A glutamate stands out at this site: it sits on a target helix, a negative charge with oily isoleucine and leucine side chains close by. A binder placed here has to deal with charge and grease side by side. The target is a RinA-family phage transcriptional regulator from Halobacteroidaceae, possibly a single domain of it, and the binder is a 93-residue minibinder. Structures and binding effects alike were computed here, not measured in a lab.

Target sequence: MRQVEKVLYAYRDLKRASKRLRRRACTINDGIKSGYKAADIIPGRLSAVCYGGGQQENSAVIKDELLRIANKADELRKKVREDIEELKEEDPEFGEEMAIVIELKYFKKYKNKMIERKLLISERTLYRRRNNALEFLEKKELHLLCGEIMSLI

Starting binder: DEDDDEDEESEEEISKKVKEKAKKLKKLLKAADSEEGVFRFLRKFARIMLMGLSKKIKKKIIKILNNYLKKNPKIAKLLEENGFEKHVNILLN

Structure prediction before any mutation:
Amino acid sequence: MRQVEKVLYAYRDLKRASKRLRRRACTINDGIKSGYKAADIIPGRLSAVCYGGGQQENSAVIKDELLRIANKADELRKKVREDIEELKEEDPEFGEEMAIVIELKYFKKYKNKMIERKLLISERTLYRRRNNALEFLEKKELHLLCGEIMSLI
Amino acid sequence: DEDDDEDEESEEEISKKVKEKAKKLKKLLKAADSEEGVFRFLRKFARIMLMGLSKKIKKKIIKILNNYLKKNPKIAKLLEENGFEKHVNILLN
């Protein structure tokens, strides 16, 4: 799998994780004890939980870490969205269709046959739109986010 | 699976988007007197409906198009024969 495709497939996971982390951070603000452990946060990122201090200090550290991770995920998603907007602008004829293909294929994770039905395009056209979109996104260096994204999840 | 960004738009922004999209689609419908013209409309309709519009906006656009089709039964027949109702269901789901 191309690195740019890994970045695009991760978009939905980053979106869902950001929402979950913000909801959990809000629970800490409201004084409601969370039943969730720190391990319910994005794996490999949870190392900021401290013990030995007061309960209030540990809650503040956890809340700050949750929001920091959520903000990072949202920043990466924003970069993905910005490059897709540039794709639409770069190709006035097919840019919109290429952006829709990226959305359906990678963000909504539809099978190719369903994408063909929704857009009323052939398998060959879907292949071309996808490949042209991926080539453009690689020129924008979107694939370079892969390392940072994988470290979050 | 559904679009998670539902409430960033005012009624004024919604109305503007609906009017713009419906105008483009009606223009294609006015020219759709053949199966080729119908297919061009269906392709543009699909693109517009899949551009990240909320379900509310999608339904308003469809309502406007259906009202136009009630007044234009020849075009409505061509669309039905080419699977318009089935395709609307595919796009809304």

That glutamate is E97. Near it on the target's helices are I100, L104 and K118, and the loop that follows carries L120. In the starting model, the binder's helix 2 reached E97 through R43 and R47, while its F39 and L50 covered oily target side chains. The binder's helix 5 lay along K118 and L120, and its acidic N-terminal loop faced the target's R12 and K15. Each mutant below is compared with the template, meaning the best design up to that point.

The mutant carrying L42H and L91F bound the target far worse, probably. In the template, L42 on helix 2 only grazed the target's L120, and L91 on helix 5 lay against K118. With both edits in place, the model could not settle on a placement for the binder. Histidine is more polar than leucine and phenylalanine is bulkier, so either swap might have hurt; the pair can't say which. The template stayed as it was.

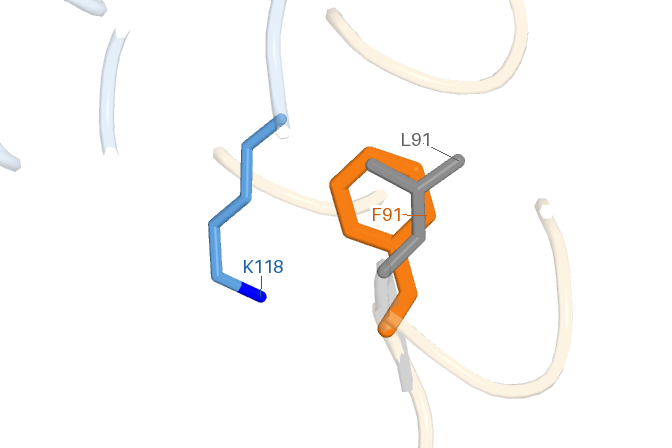
Close-up of L91F near the target's K118, with the old side chain in gray, the new one in orange and the target in blue. Throughout, dashed lines are the polar contacts of just the one model drawn; the discussion ignores those that don't recur across predictions.

L50Q weakened predicted binding severely. L50 sits on helix 2, where it covered the target's I100, L104, K118 and L119. The mutant had no reliable pose, so its new contacts are unknown. A likely reason is that glutamine put a polar group where an oily side chain had been resting on oily neighbors. L50 was kept.

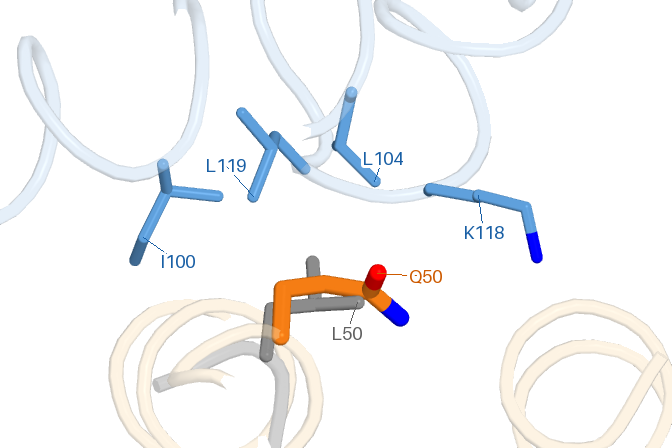
Close-up of L50Q with the target's I100, L104, K118 and L119.

If we introduced L42G, what we saw in the predictions was much looser binding. This edit tested position 42 by itself. Leucine's touch on the target's L120 was light, yet without it the binder's placement became uncertain. Glycine has no side chain to offer L120, and it can also loosen a helix, so the loss probably wasn't only about contact. The template was unchanged.

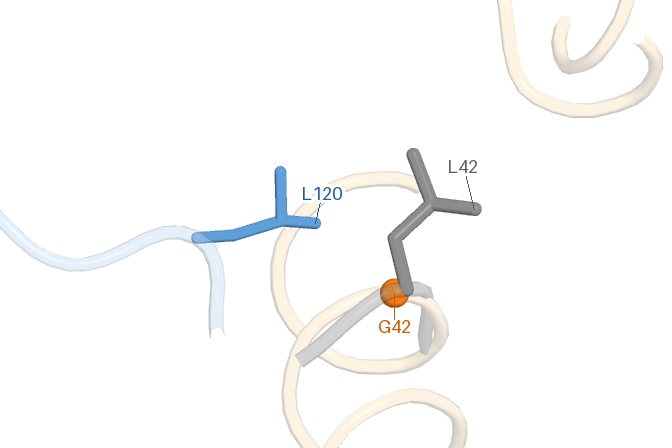
Close-up of L42G, laid onto the earlier design's pose, with the target's L120.

The mutant with L53K and I90L bound the target better, probably. L53, in the loop after helix 2, had no steady target contact, and neither did K53. On helix 5, I90 had rested on the target's K118; L90 did too, and also reached M114 and R117. The backbone H-bond from position 90 to K118 survived. Elsewhere, the binder's E2 now lay on R12 and M51 on I100. The wider reach of L90 may have helped, but the edits were not separated. Both went into the new template.

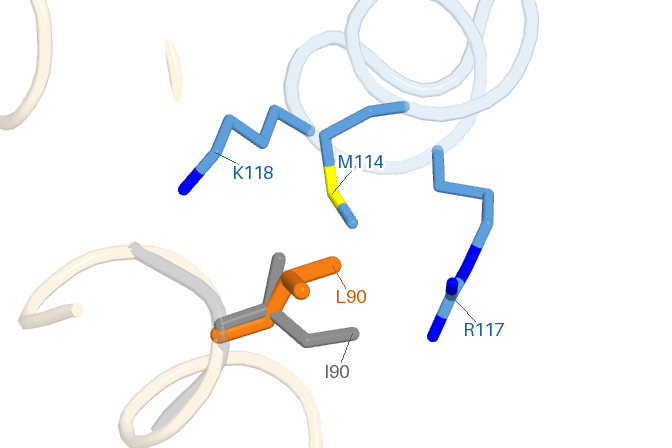
Close-up of I90L with the target's M114, R117 and K118.

D5E plus R47D weakened predicted binding severely. In the N-terminal loop, D5 had an H-bond to the target's Y11 and a salt bridge with R81. On helix 2, R47 made only light contact around E96, E97 and I100. The mutant's pose was too uncertain to read. Aspartate at 47 would place a negative charge near target glutamates, a plausible source of repulsion, though D5E could have contributed. Neither edit was kept.

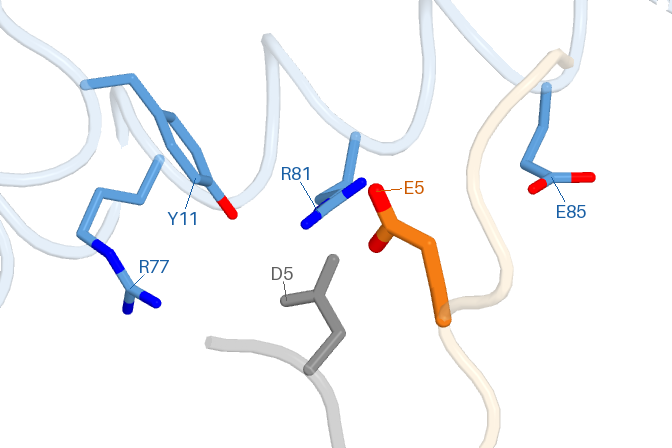
Close-up of D5E, laid onto the earlier design's pose, with the target's Y11, R77, R81 and E85.

If we introduced E2D, what we saw was essentially steady binding, as modelled. E2, in the N-terminal loop, had rested on the target's R12 and formed a salt bridge with R16. The shorter D2 held neither, and the H-bond from the binder's D5 to Y11 vanished too. Since the prediction hardly moved, those contacts were probably worth little here. The template kept E2.

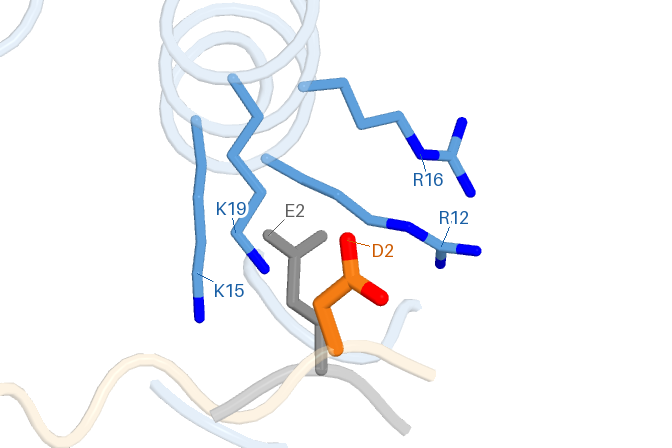
Close-up of E2D with the target's R12, K15, R16 and K19.

The R43S mutant bound the target far worse, probably. R43, on helix 2, was the residue answering the target's E97 with a salt bridge, while its long side chain also lay on L120. Serine is short and uncharged, so it could do neither job in the same way. The model lost confidence in where the binder sat, and R43 remained.

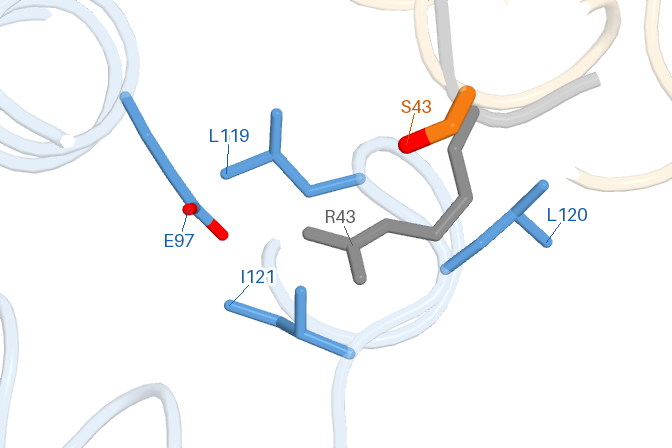
Close-up of R43S with the target's E97, L119, L120 and I121.

D4L had no clear effect on predicted binding. D4, in the N-terminal loop, had brushed the target's Y11, K15 and R81; L4 brushed only K15. Swapping a negative charge for an oily side chain beside basic residues might sound costly, but contacts this slight probably carried little weight. D4 stayed in the template.

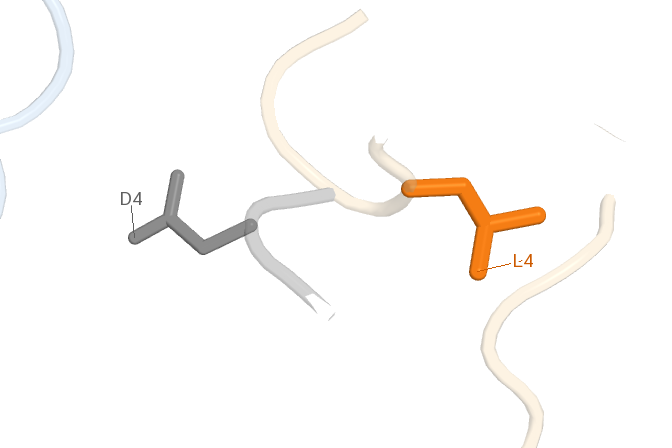
Close-up of D4L, with the old binder laid onto the new pose and no target residue close enough to be drawn.

If we introduced R43L, what we saw was much looser predicted binding. Leucine is oily enough to suit the target's L120, but it has no charge for E97. Again no trustworthy pose came out. Grease alone apparently could not replace arginine's pairing of charge and reach, and the template held on to R43.

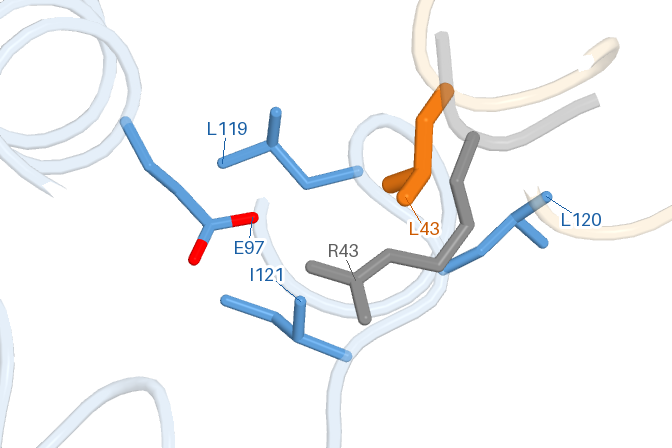
Close-up of R43L, laid onto the earlier design's pose, with the target's E97, L119, L120 and I121.

The mutant with R47I and H87F bound the target better, probably. On helix 2, R47's loose contacts gave way to I47 resting on the target's E96 and I100. On helix 5, H87 had an H-bond to the backbone of K118 and lay on L120; F87 gave up that bond but covered both K118 and L120. The binder's E2 lost its contact with R12, and L90 its contact with M114. More oily surface against I100 and L120 is a reasonable explanation, with credit shared between the edits. Both were carried forward.

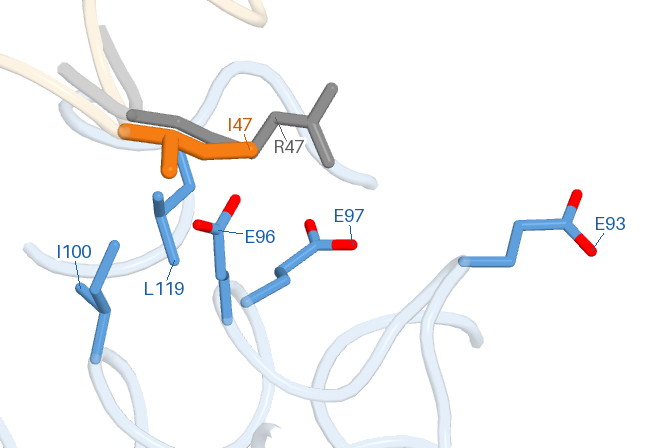
Close-up of R47I with the target's E93, E96, E97, I100 and L119.

K86E had no clear effect on predicted binding. K86 is on helix 5 but touched nothing on the target steadily, and neither did E86. Reversing a charge there probably mattered little because the position lies outside the working contact surface. K86 was retained.

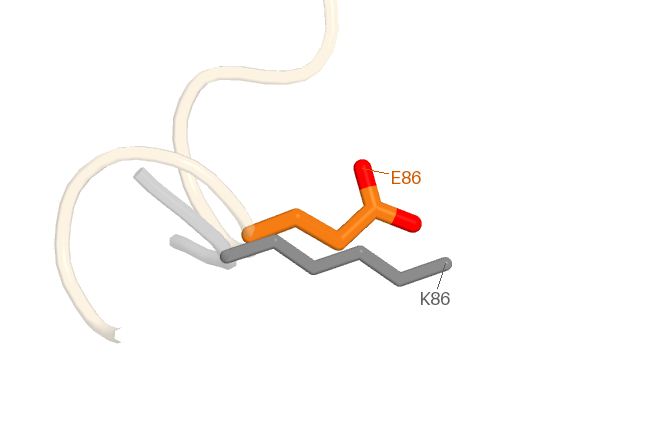
Close-up of K86E, with no target residue close enough to be drawn.

If we introduced L50V and F87I together, what we saw was much looser predicted binding. L50 had covered the target's I100, K118 and L119, and F87 had covered K118 and L120. Both replacements are oily but smaller, and I87 also lacks the aromatic ring. Lost coverage is a fair guess, but the mutant gave no dependable pose and the two edits can't be told apart. The template did not change.

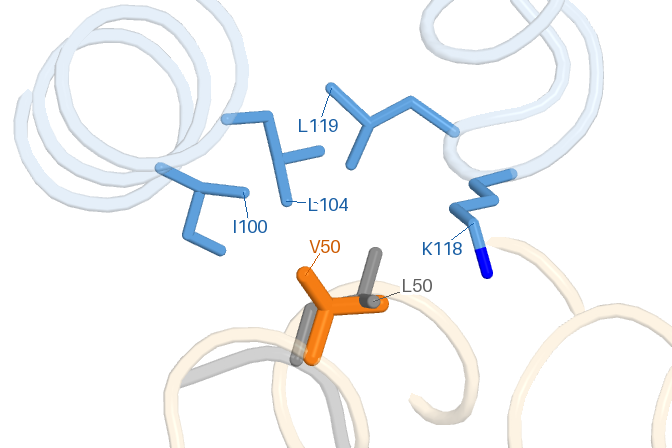
Close-up of L50V, laid onto the earlier design's pose, with the target's I100, L104, K118 and L119.

The mutant with F39M and F87V bound the target far worse, probably. F39 on helix 2 and F87 on helix 5 both lay against the target's L120, with F87 also on K118. The mutant removed both aromatic rings at once, and its placement could not be trusted. That may have uncovered L120, although the blame can't be divided. Both phenylalanines stayed.

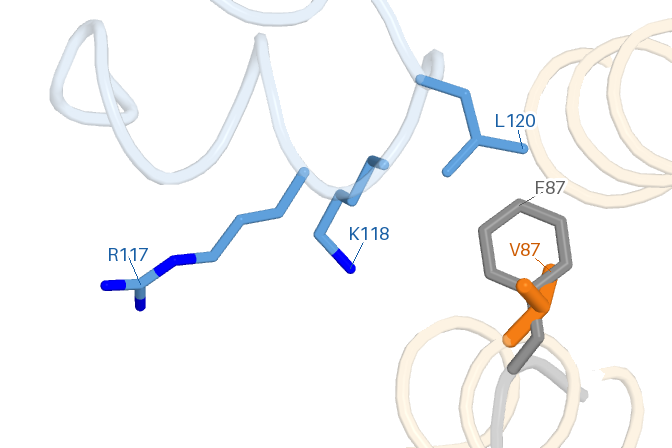
Close-up of F87V, laid onto the earlier design's pose, with the target's R117, K118 and L120.

R43H plus K53Q weakened predicted binding. H43 kept the side-chain H-bond to the backbone of the target's L119, but lost the salt bridge with E97 and the packing on L120. The binder's A46 gained contact with L119. In the loop, K53 had sat near the like-charged R81, and Q53 removed that clash without making a steady contact. The losses at position 43 are the likelier cause, though the edits came together. The template kept R43 and K53.

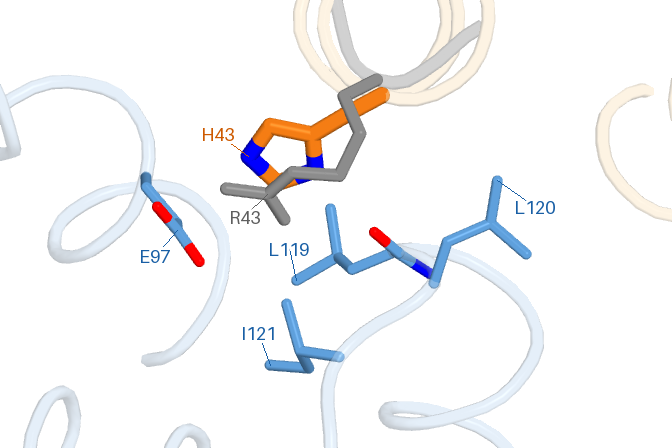
Close-up of R43H with the target's E97, L119, L120 and I121.

If we introduced I47Q, what we saw was looser predicted binding. Q47 still rested on the target's I100 but no longer on E96, and the H-bond from the binder's R43 to the backbone of L119 disappeared. A polar side chain is probably a poorer partner for I100 than isoleucine. I47 was kept.

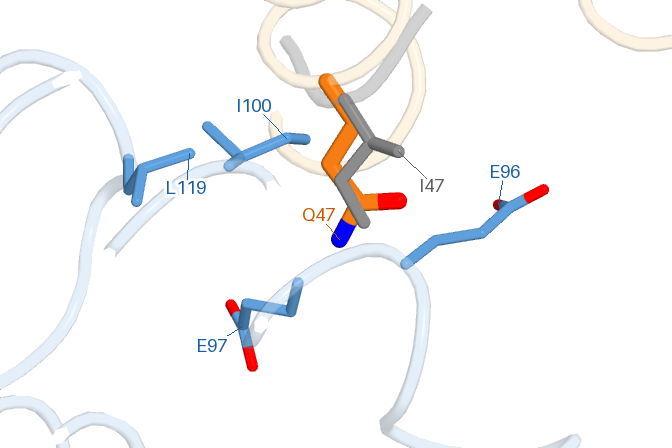
Close-up of I47Q with the target's E96, E97, I100 and L119.

The D1E mutant bound the target about equally well, probably. D1, at the very start of the N-terminal loop, had just grazed the target's R12, and E1 had no steady contact. The charge was the same and there was little contact to lose, which fits the flat result. D1 remained.

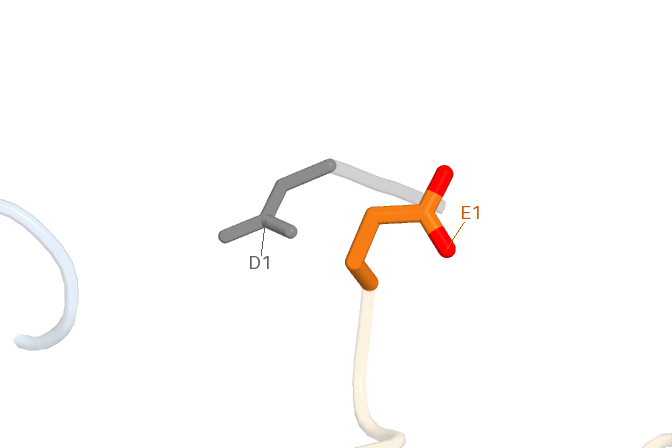
Close-up of D1E, with the old binder laid onto the new pose and no target residue close enough to be drawn.

M51G improved predicted binding. M51, near the end of helix 2, had lain against the target's K88, E96 and I100, whereas G51 only skimmed I100. The contacts don't explain this gain: the mutant lost packing and still came out ahead. G51 joined the template.

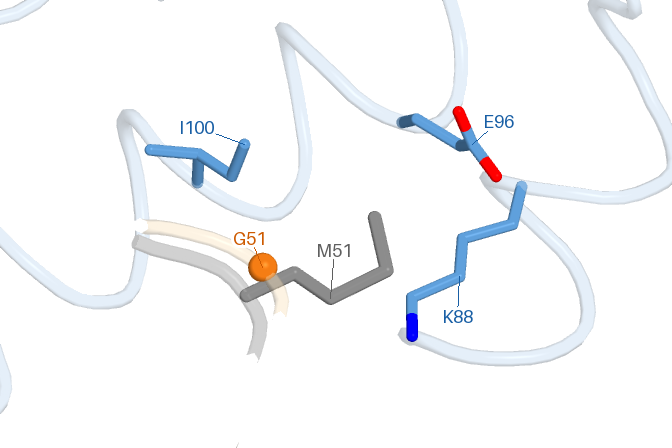
Close-up of M51G with the target's K88, E96 and I100.

If we introduced R43M, what we saw was much looser predicted binding. R43 had its salt bridge with the target's E97, its H-bond to the backbone of L119 and its packing on L120. Methionine is long and oily but uncharged, so the missing charge is the simplest explanation. No firm pose emerged, and R43 stayed.

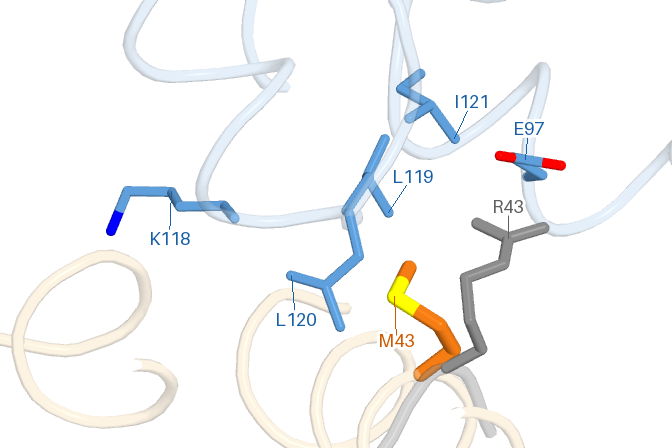
Close-up of R43M, laid onto the earlier design's pose, with the target's E97, K118, L119, L120 and I121.

The best design overall was therefore the start plus L53K, I90L, R47I, H87F and M51G. It was predicted to bind far better than the starting binder, and the model was confident in its interface.

Final binder: DEDDDEDEESEEEISKKVKEKAKKLKKLLKAADSEEGVFRFLRKFAIIMLGGKSKKIKKKIIKILNNYLKKNPKIAKLLEENGFEKFVNLLLN

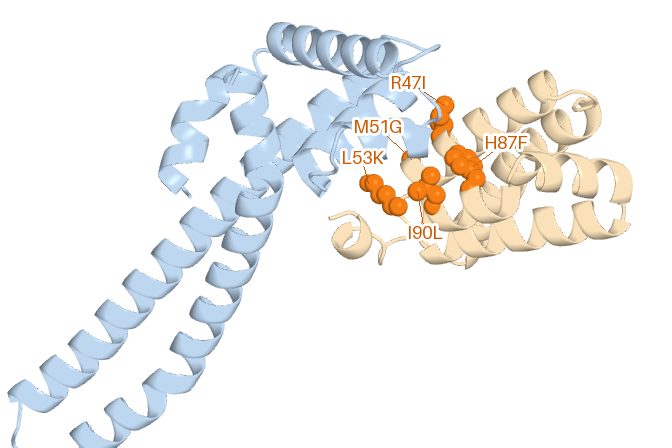
The whole final complex, with the target in pale blue, the binder in pale orange and the side chains that differ from the start as orange spheres.

What does this target want from a binder? The predictions favor an arginine at position 43, facing the target's E97 and L120. Serine, leucine and methionine each did much worse there, and histidine did worse alongside K53Q. Charge or grease alone seems not to be enough.

Around that arginine, they favor oily side chains. Leucine at 50 suits I100 and its neighbors, and glutamine there was clearly harmful. Leucine at 42 mattered more than its light contact suggested. Isoleucine at 47 beat glutamine, while its advantage over arginine was seen only together with H87F. Phenylalanines at 39 and 87 cover L120, but the support for each comes from paired edits. On helix 5, leucines at 90 and 91 rest on K118, and the evidence for them is also shared.

The things to avoid are polar replacements at 47 and 50, the loss of leucine at 42, and probably a negative charge at 47, near E96 and E97. The N-terminal loop was more forgiving: single edits at positions 1, 2 and 4 changed little. Finally, G51 is a reminder that more contact does not always mean a better prediction.